Researcher: The target is the VOC domain of protein MelA from Shewanella colwelliana: GIEFTEFATPDLDFMHKVFIDFGFSKLKKHKQKDIVYYKQNDINFLLNNEKQGFSAQFAKTHGPAISSMGWRVEDANFAFEGAVARGAKPAADEVKDLPYPAIYGIGDSLIYFIDTFGDDNNIYTSDFEA

The starting nanobody, numbered sequentially along its chain, is: QLQLVESGGGLVQPGGSLRLSCEASGFPVGYYELGWYRQAPGKQRELVAYIKRGNRLEYADSVKGRFTISRDNAKNTVYLQMNSLRPEDTAIYYCAKYLGKRRGRPLFYWGKGTPVTVSS

Structure prediction before any mutation:
């Protein structure tokens, strides 16, 4: 299933208001990147306001948009290898804002493979802070 | 035909320096986690230096400040610069590519190793 949807935007305040109006709650900020975590029930949104890197370039090219999605998998590295073996275009470590294996999807967006999810051991407890 | 070939090992005096190289074939190094491990006679293989996803570097406490891991994507090579070498750094040094986990256990592809001896 889908673990998160990440939005790139040049206008953080506008997108924040949209998320709040749709019933999302702002919960955490990423420890190392300018990325904010929002949640509504089981839906996780990330709002990326980095000034450089993939998300920044994506927003510059496309305007505010979905820049990536996180897909739940059993093992992220094996899923990544399998996708590349089937012809997916891999994203190099220096391209990505998040430290997970990723391939390019539609419109040059990224698909991250996520193998840490659930109640106690998930990316929001390990990589984000209140 | 995944391959890792280590080179640059040898005999060096305490306080000296060596640079190890790991040339990879069959995959581009910039897309994967790779690192250096070592094994001294009669001891278990231990982590030395590692490149995690997001270019996050990890070092064993015993080598921090003395060793530096790096990679060159154009040459498809991972390096270990070893400075201020000590006799306890004597070991066979292995390059390793992370493959993933099976039943919670990490799996690696290992190179053949390159021996390093630090002796007066």
């Amino acid at each position: 299933g889908i673990e998160f949807t990440e939005f790139a935007t040049p206008d953080l305040d506008f997108m924040h208001k949209v998320f709040i109006d749709f019933g999302f709650s702002k919960l955490k900020k990423h420890k190392q990147k300018d990325i904010v975590y929002y949640k509504q029930n089981d839906i996780n949104f990330l709002l990326n306001n980095e000034k450089q890197g993939f998300s920044a370039q994506f927003a510059k090219t496309h305007g505010p948009a979905i820049s990536s999605m996180g897909w739940r998998v059993e093992d992220a590295n094996f899923a990544f290898e399998g996708a590349v073996a089937r012809g997916a275009k891999p994203a190099a470590d220096e391209v990505k804002d998040l430290p997970y294996p990723a391939i390019y999807g539609i419109g040059d967006s990224l698909i991250y493979f996520i193998d840490t999810f659930g109640d106690d051991n998930n990316i929001y407890t390990s990589d984000f802070e209140a | 035909q995944l391959q890792l070939v280590e080179s640059g090992g040898g005999l060096v005096q305490p306080g000296g320096s060596l640079r190890l190289s790991c040339e990879a074939s069959g995959f581009p190094v910039g897309y994967y986690e790779l690192g250096w491990y070592r094994q001294a006679p009669g001891k278990q293989r231990e982590l030395v230096a590692y490149i995690k996803r997001g270019n996050r570097l990890e070092y064993a406490d015993s080598v921090k400040g003395r060793f530096t891991i790096s990679r060159d994507n154009a040459k498809n090579t991972v390096y270990l610069q070893m400075n201020s070498l000590r006799p306890e750094d004597t070991a066979i040094y292995y390059c390793a590519k992370y493959l993933g986990k099976r039943r919670g256990r990490p799996l690696f592809y290992w190179g053949k190793g390159t021996p390093v001896t630090v002796s007066s």

Modeller: All structures and outcomes here are computed rather than measured, with each verdict resting on how a predicted interface scores.

Researcher: How does R56F, in the binder's CDR2, fare?

Modeller: It scores far below the parent, which for now is the starting design. Arginine rests against target P99, while phenylalanine also reaches H30, Q32, K33, D97 and L98. Elsewhere some contacts form, but binder Y32 leaves target F80, and hydrogen bonds to target E94 and N77 disappear. Those losses may outweigh the broader packing.

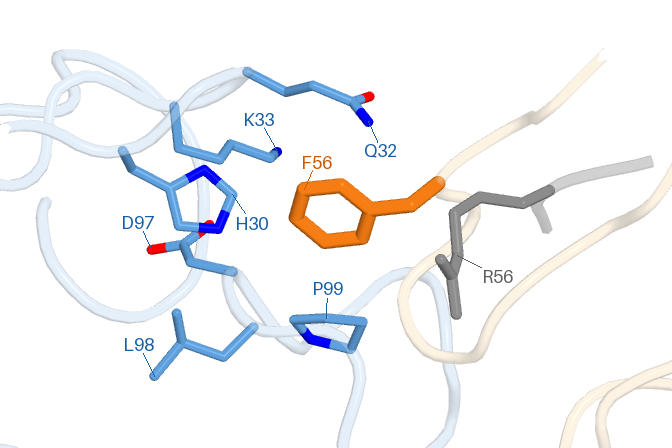
R56F is shown with target H30, Q32, K33 and D97 to P99, with the old side chain gray, the new one orange and target residues blue. Each close-up shows one of several predicted models, with close polar atoms joined by dashes; some don't hold up in repeat predictions, and the text doesn't count them.

Researcher: What about G54E, in the same loop?

Modeller: This candidate also lands far below the parent. Glycine only grazes target D93 and P99, and with glutamate the binder cannot be placed reliably. Added bulk and negative charge near acidic D93 are plausible causes.

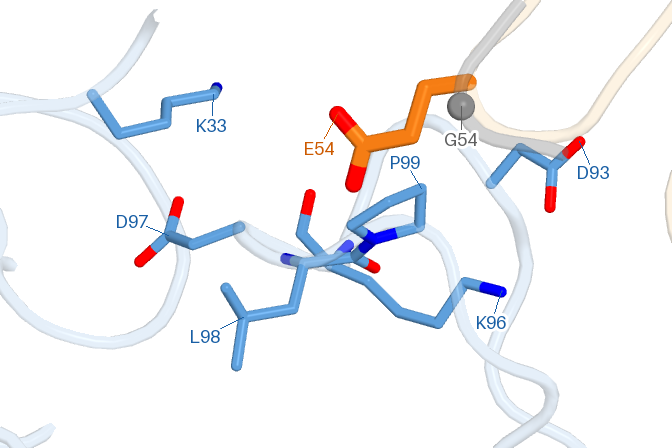
G54E is shown near target D93, K96, D97 and P99.

Researcher: And R53N, next door?

Modeller: It scores about level with the parent and is not kept. Arginine hydrogen-bonds to target N77, forms a salt bridge with D93 and lies against P99 and P101, but its positive charge sits near target K96. Asparagine instead hydrogen-bonds to K96 and contacts target P99, Y100 and P101. Relief from repulsion may offset the polar links lost here and elsewhere.

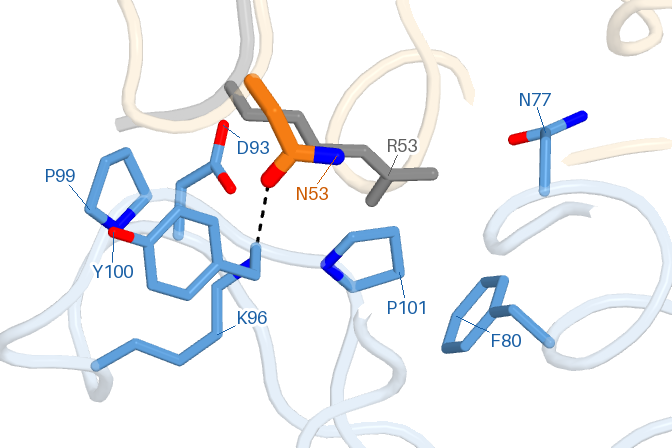
R53N appears among target N77, D93, K96 and P99 to P101.

Researcher: What does R102A do in CDR3?

Modeller: The score is essentially unchanged, so the parent stays. Arginine leans on target F78, which alanine hardly reaches. Hydrogen bonds to target E81 and E94 also go, suggesting that neither they nor the F78 packing are essential here.

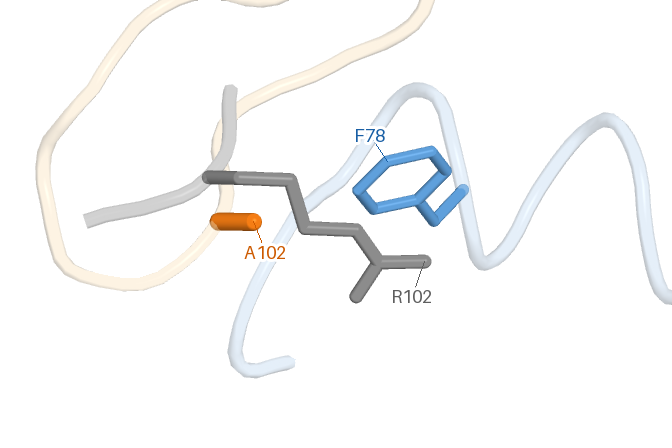
R102A is shown beside target F78.

Researcher: How about G100V, also in CDR3?

Modeller: That falls far below the parent. Glycine lightly brushes target D75, N77 and F78, while valine leaves no dependable model of the complex. The loop may need glycine's backbone freedom or lack room for a branched side chain.

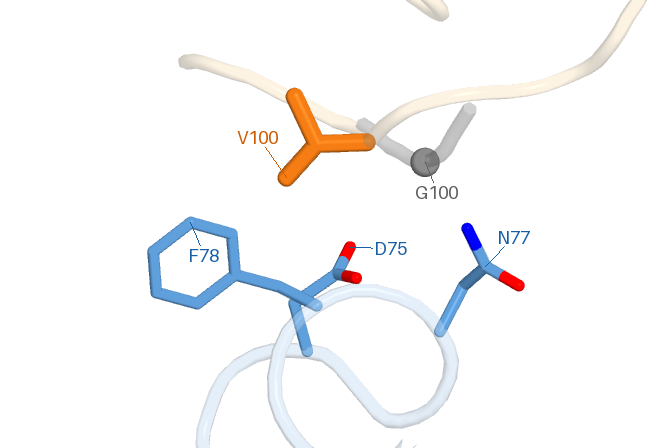
G100V is shown with target D75, N77 and F78.

Researcher: Back at binder position 102, what comes of R102L?

Modeller: It scores below the parent. Arginine's packing against target F78 dwindles to a faint touch with leucine. Alanine gives up the same packing without penalty, so the contacts do not explain this drop.

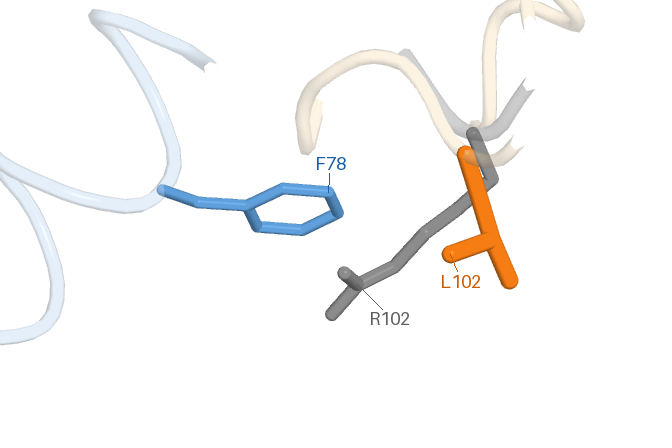
R102L appears next to target F78.

Researcher: And L99R, in that same loop?

Modeller: The candidate comes in below the parent. Both residues hydrogen-bond to target N77 through the backbone, so arginine adds no new interaction. Meanwhile binder Y32 loses its hydrogen bond to target E81, and binder R56 leaves target P99, which suggests an indirect cost.

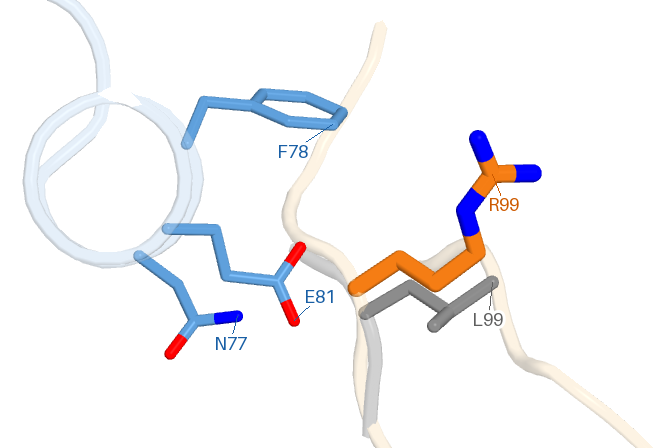
L99R is shown near target N77, F78 and E81.

Researcher: Where does R56W, in CDR2, land?

Modeller: Below the parent. Tryptophan retains arginine's contact with target P99, adds H30, Q32 and D127, and hydrogen-bonds to Q32. However, binder Y32 disengages from target E81, and framework N73 loses its hydrogen bond to target E94. As with phenylalanine, local gains seem to be paid for elsewhere.

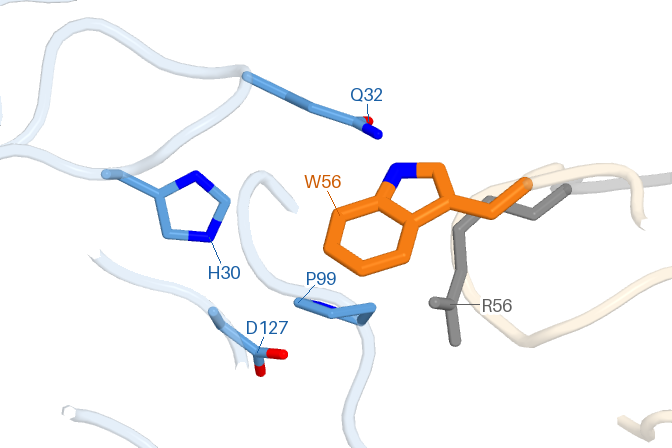
R56W is shown with target H30, Q32, P99 and D127.

Researcher: What happens with R53Y?

Modeller: It scores slightly above the parent and takes its place. Tyrosine preserves the hydrogen bond to target N77 and the packing against P99 and P101, as suits a flat ring beside prolines. It gives up the salt bridge to target D93 but removes the like charge near K96, which may help. Binder N55 also gains a backbone hydrogen bond to D93, and binder R56 a salt bridge to target D127.

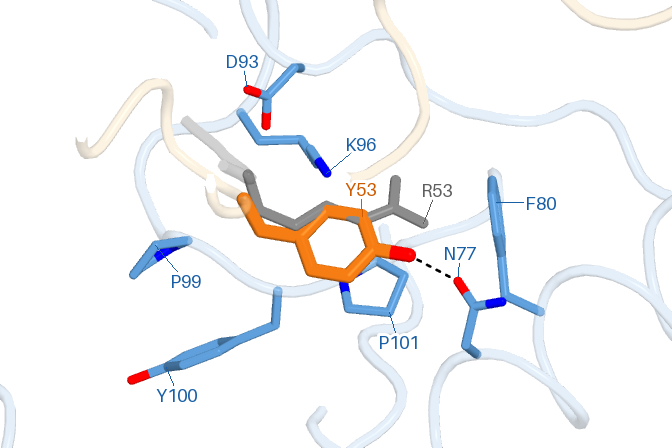
R53Y appears among target N77, D93, K96, P99 and P101.

Researcher: On that new parent, what does Y53F give?

Modeller: A score below the parent's. Phenylalanine still lies against target P99 and P101, but without the hydroxyl it cannot hydrogen-bond to N77. Backbone hydrogen bonds from binder N55 and Y98 vanish too. Since only the hydroxyl is removed, that group appears to matter.

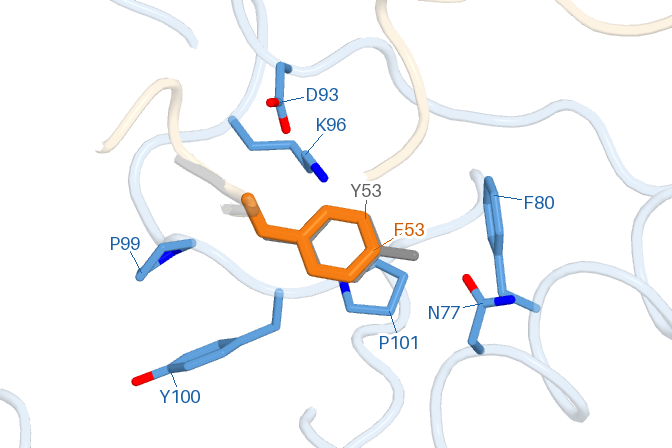
Y53F is shown with target N77, P99 and P101.

Researcher: And R56F, now with binder Y53 in place?

Modeller: This time it scores above the parent, and R53Y+R56F is carried forward. Phenylalanine trades arginine's salt bridge with target D127 for packing that extends from P99 across H30, Q32, K33, D97 and L98. Binder Y53 gains contact with target Y100, and binder K101 forms a salt bridge with target D115, although binder Y98 loosens from target N77.

The phenylalanine covers the same patch as before, so the reversal depends on the residue at binder position 53. Perhaps tyrosine lets the ring settle in without disturbing the contacts at target F80 and E94, which survive this time.

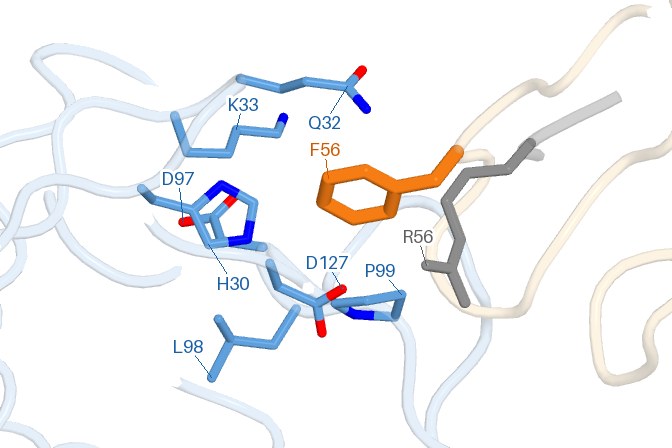
R56F is shown with target H30, Q32, K33, D97 to P99 and D127.

Researcher: How does the CDR3 substitution Y98P compare?

Modeller: It edges slightly above the parent, which becomes R53Y+R56F+Y98P. Tyrosine by now only skims target N77, and proline only skims N77 and E81. Binder Y53 gains packing against target K96, and binder K101 against target D75, while binder L99 loses its backbone hydrogen bond to N77. Proline restricts the backbone, so the benefit may come from loop shape.

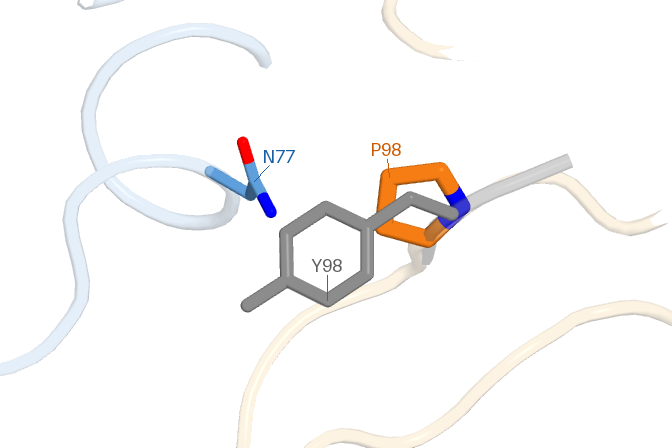
Y98P appears beside target N77.

Researcher: What about Y53W, in CDR2?

Modeller: It drops far below the parent. Tryptophan keeps contact with target P99, Y100 and P101 and reaches F80, but loses tyrosine's hydrogen bond to N77 and its packing against K96. Binder K52 also comes away from target P99. The larger ring probably fits poorly and cannot put a polar group where the hydroxyl sits.

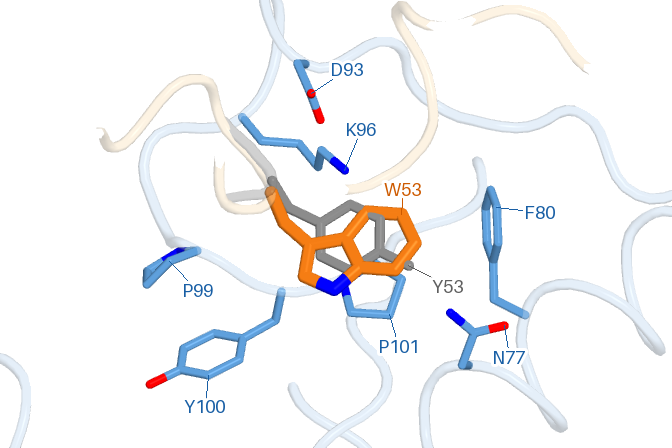
Y53W is shown among target N77, F80, K96 and P99 to P101.

Researcher: And P98N, in CDR3?

Modeller: That scores below the parent. Asparagine turns proline's faint contact with target N77 into a hydrogen bond, yet binder K97 loses its salt bridge with target E81, and CDR2 loses some packing against target K96 and P99. One added bond may not make up for a less constrained loop.

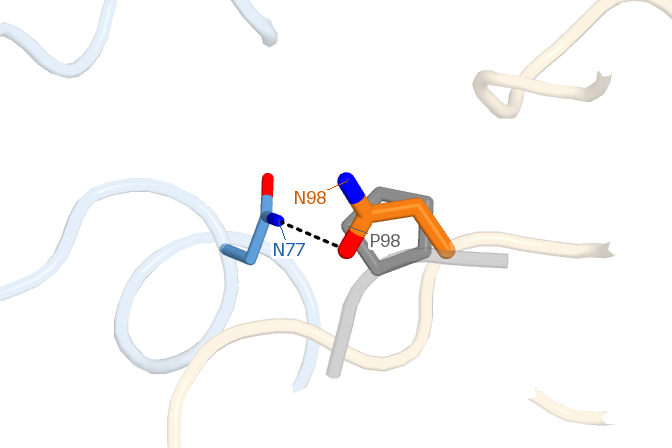
P98N is shown next to target N77.

Researcher: What does the neighbouring substitution L99T do?

Modeller: It roughly ties with the parent, and leucine stays. Leucine has only marginal contact with target N77 and E81, and threonine has no consistent contact at all. This side chain seems to contribute little directly.

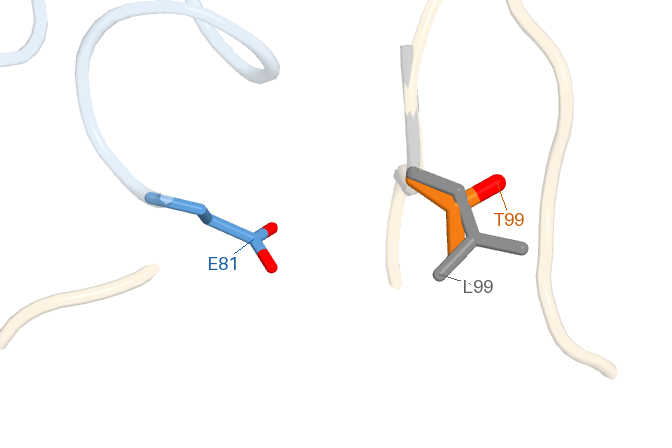
L99T appears with target E81.

Researcher: Over in CDR1, how does G30Y fare?

Modeller: It ends up below the parent. The backbone-to-backbone hydrogen bond with target D93 remains, and the ring adds no packing of its own. Framework R71 loses packing against D93, as does binder K101 against target D75, so the bulk may shift how the binder sits.

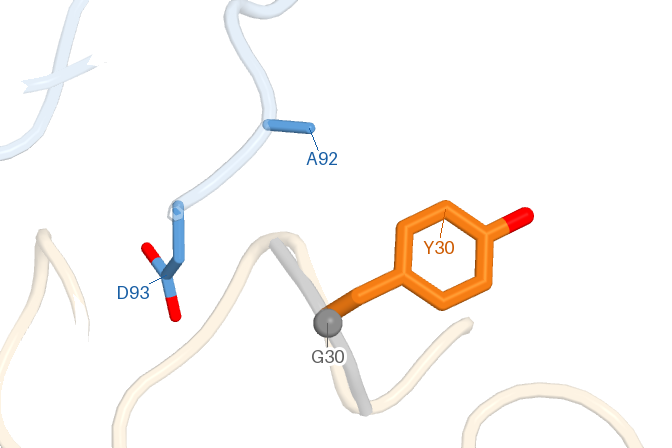
G30Y is shown near target A92 and D93.

Researcher: What is the result for Y53M?

Modeller: Far below the parent. Tyrosine hydrogen-bonds to target N77 and rests against K96 and P99 to P101, whereas the methionine candidate has no trustworthy predicted arrangement to compare. A flexible, largely nonpolar chain presumably replaces neither the ring nor the hydroxyl.

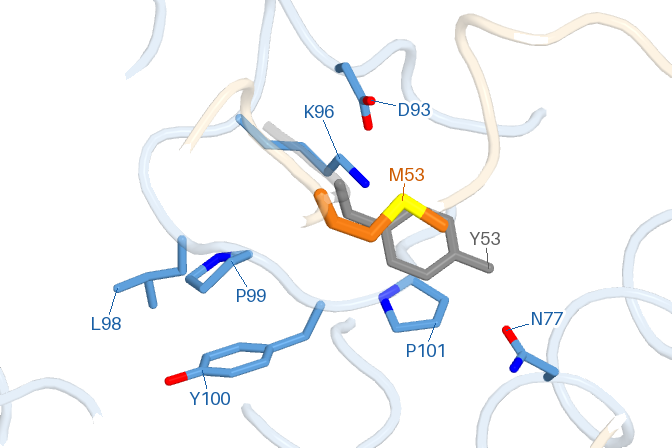
Y53M is shown among target N77, K96 and P99 to P101.

Researcher: And P98E, in CDR3?

Modeller: It too scores far below the parent. Like proline, glutamate scarcely meets target N77. Binder K101 gains packing against target D115 but loses it at D75, and CDR2 loses some at target K96 and P99. Beyond freeing the backbone, glutamate brings negative charge near target E81, which could explain why it costs more than asparagine.

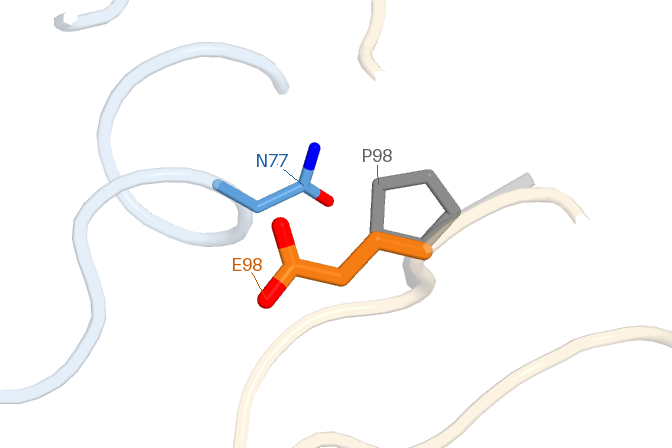
P98E appears beside target N77.

Researcher: Which design is best overall?

Modeller: R53Y+R56F+Y98P, which scores far above the starting design and has a confidently predicted interface. Its sequence is: QLQLVESGGGLVQPGGSLRLSCEASGFPVGYYELGWYRQAPGKQRELVAYIKYGNFLEYADSVKGRFTISRDNAKNTVYLQMNSLRPEDTAIYYCAKPLGKRRGRPLFYWGKGTPVTVSS

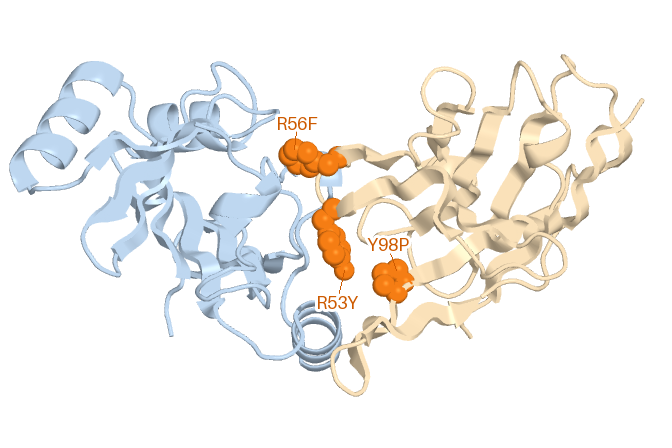
The whole final complex shows the target in pale blue and the binder in pale orange, with the side chains of R53Y+R56F+Y98P as orange spheres.

Researcher: So what does this target want from a binder?

Modeller: The predictions favor aromatic packing from CDR2 around the target loop from K96 to P101. Binder position 53 does best with tyrosine, whose ring meets the prolines while its hydroxyl reaches target N77. Arginine and asparagine, which also form hydrogen bonds there, are close behind. At binder position 56, phenylalanine spans that loop and target H30, Q32 and K33, but it is favored alongside Y53 and disfavored alongside R53.

Around this core, the modelled interface pairs binder R71, K97 and K101 with acidic target D93, E81 and D115, respectively, and binder N73 hydrogen-bonds to target E94. In CDR1, Y31 covers target P90 to A92, and Y32 covers target F80 and E81. None of these binder positions is varied, so their importance is inferred from contacts alone. Proline is slightly preferred at binder position 98, probably for loop shape.

The predictions argue against replacing the binder's glycines at 30, 54 and 100, at least with the larger residues tried. They also disfavor phenylalanine, tryptophan or methionine at 53, asparagine and especially glutamate at 98, arginine at 99 and leucine at 102. Extra contacts at one position do not guarantee a better score, so each substitution needs judging across the whole interface and in the parent that carries it.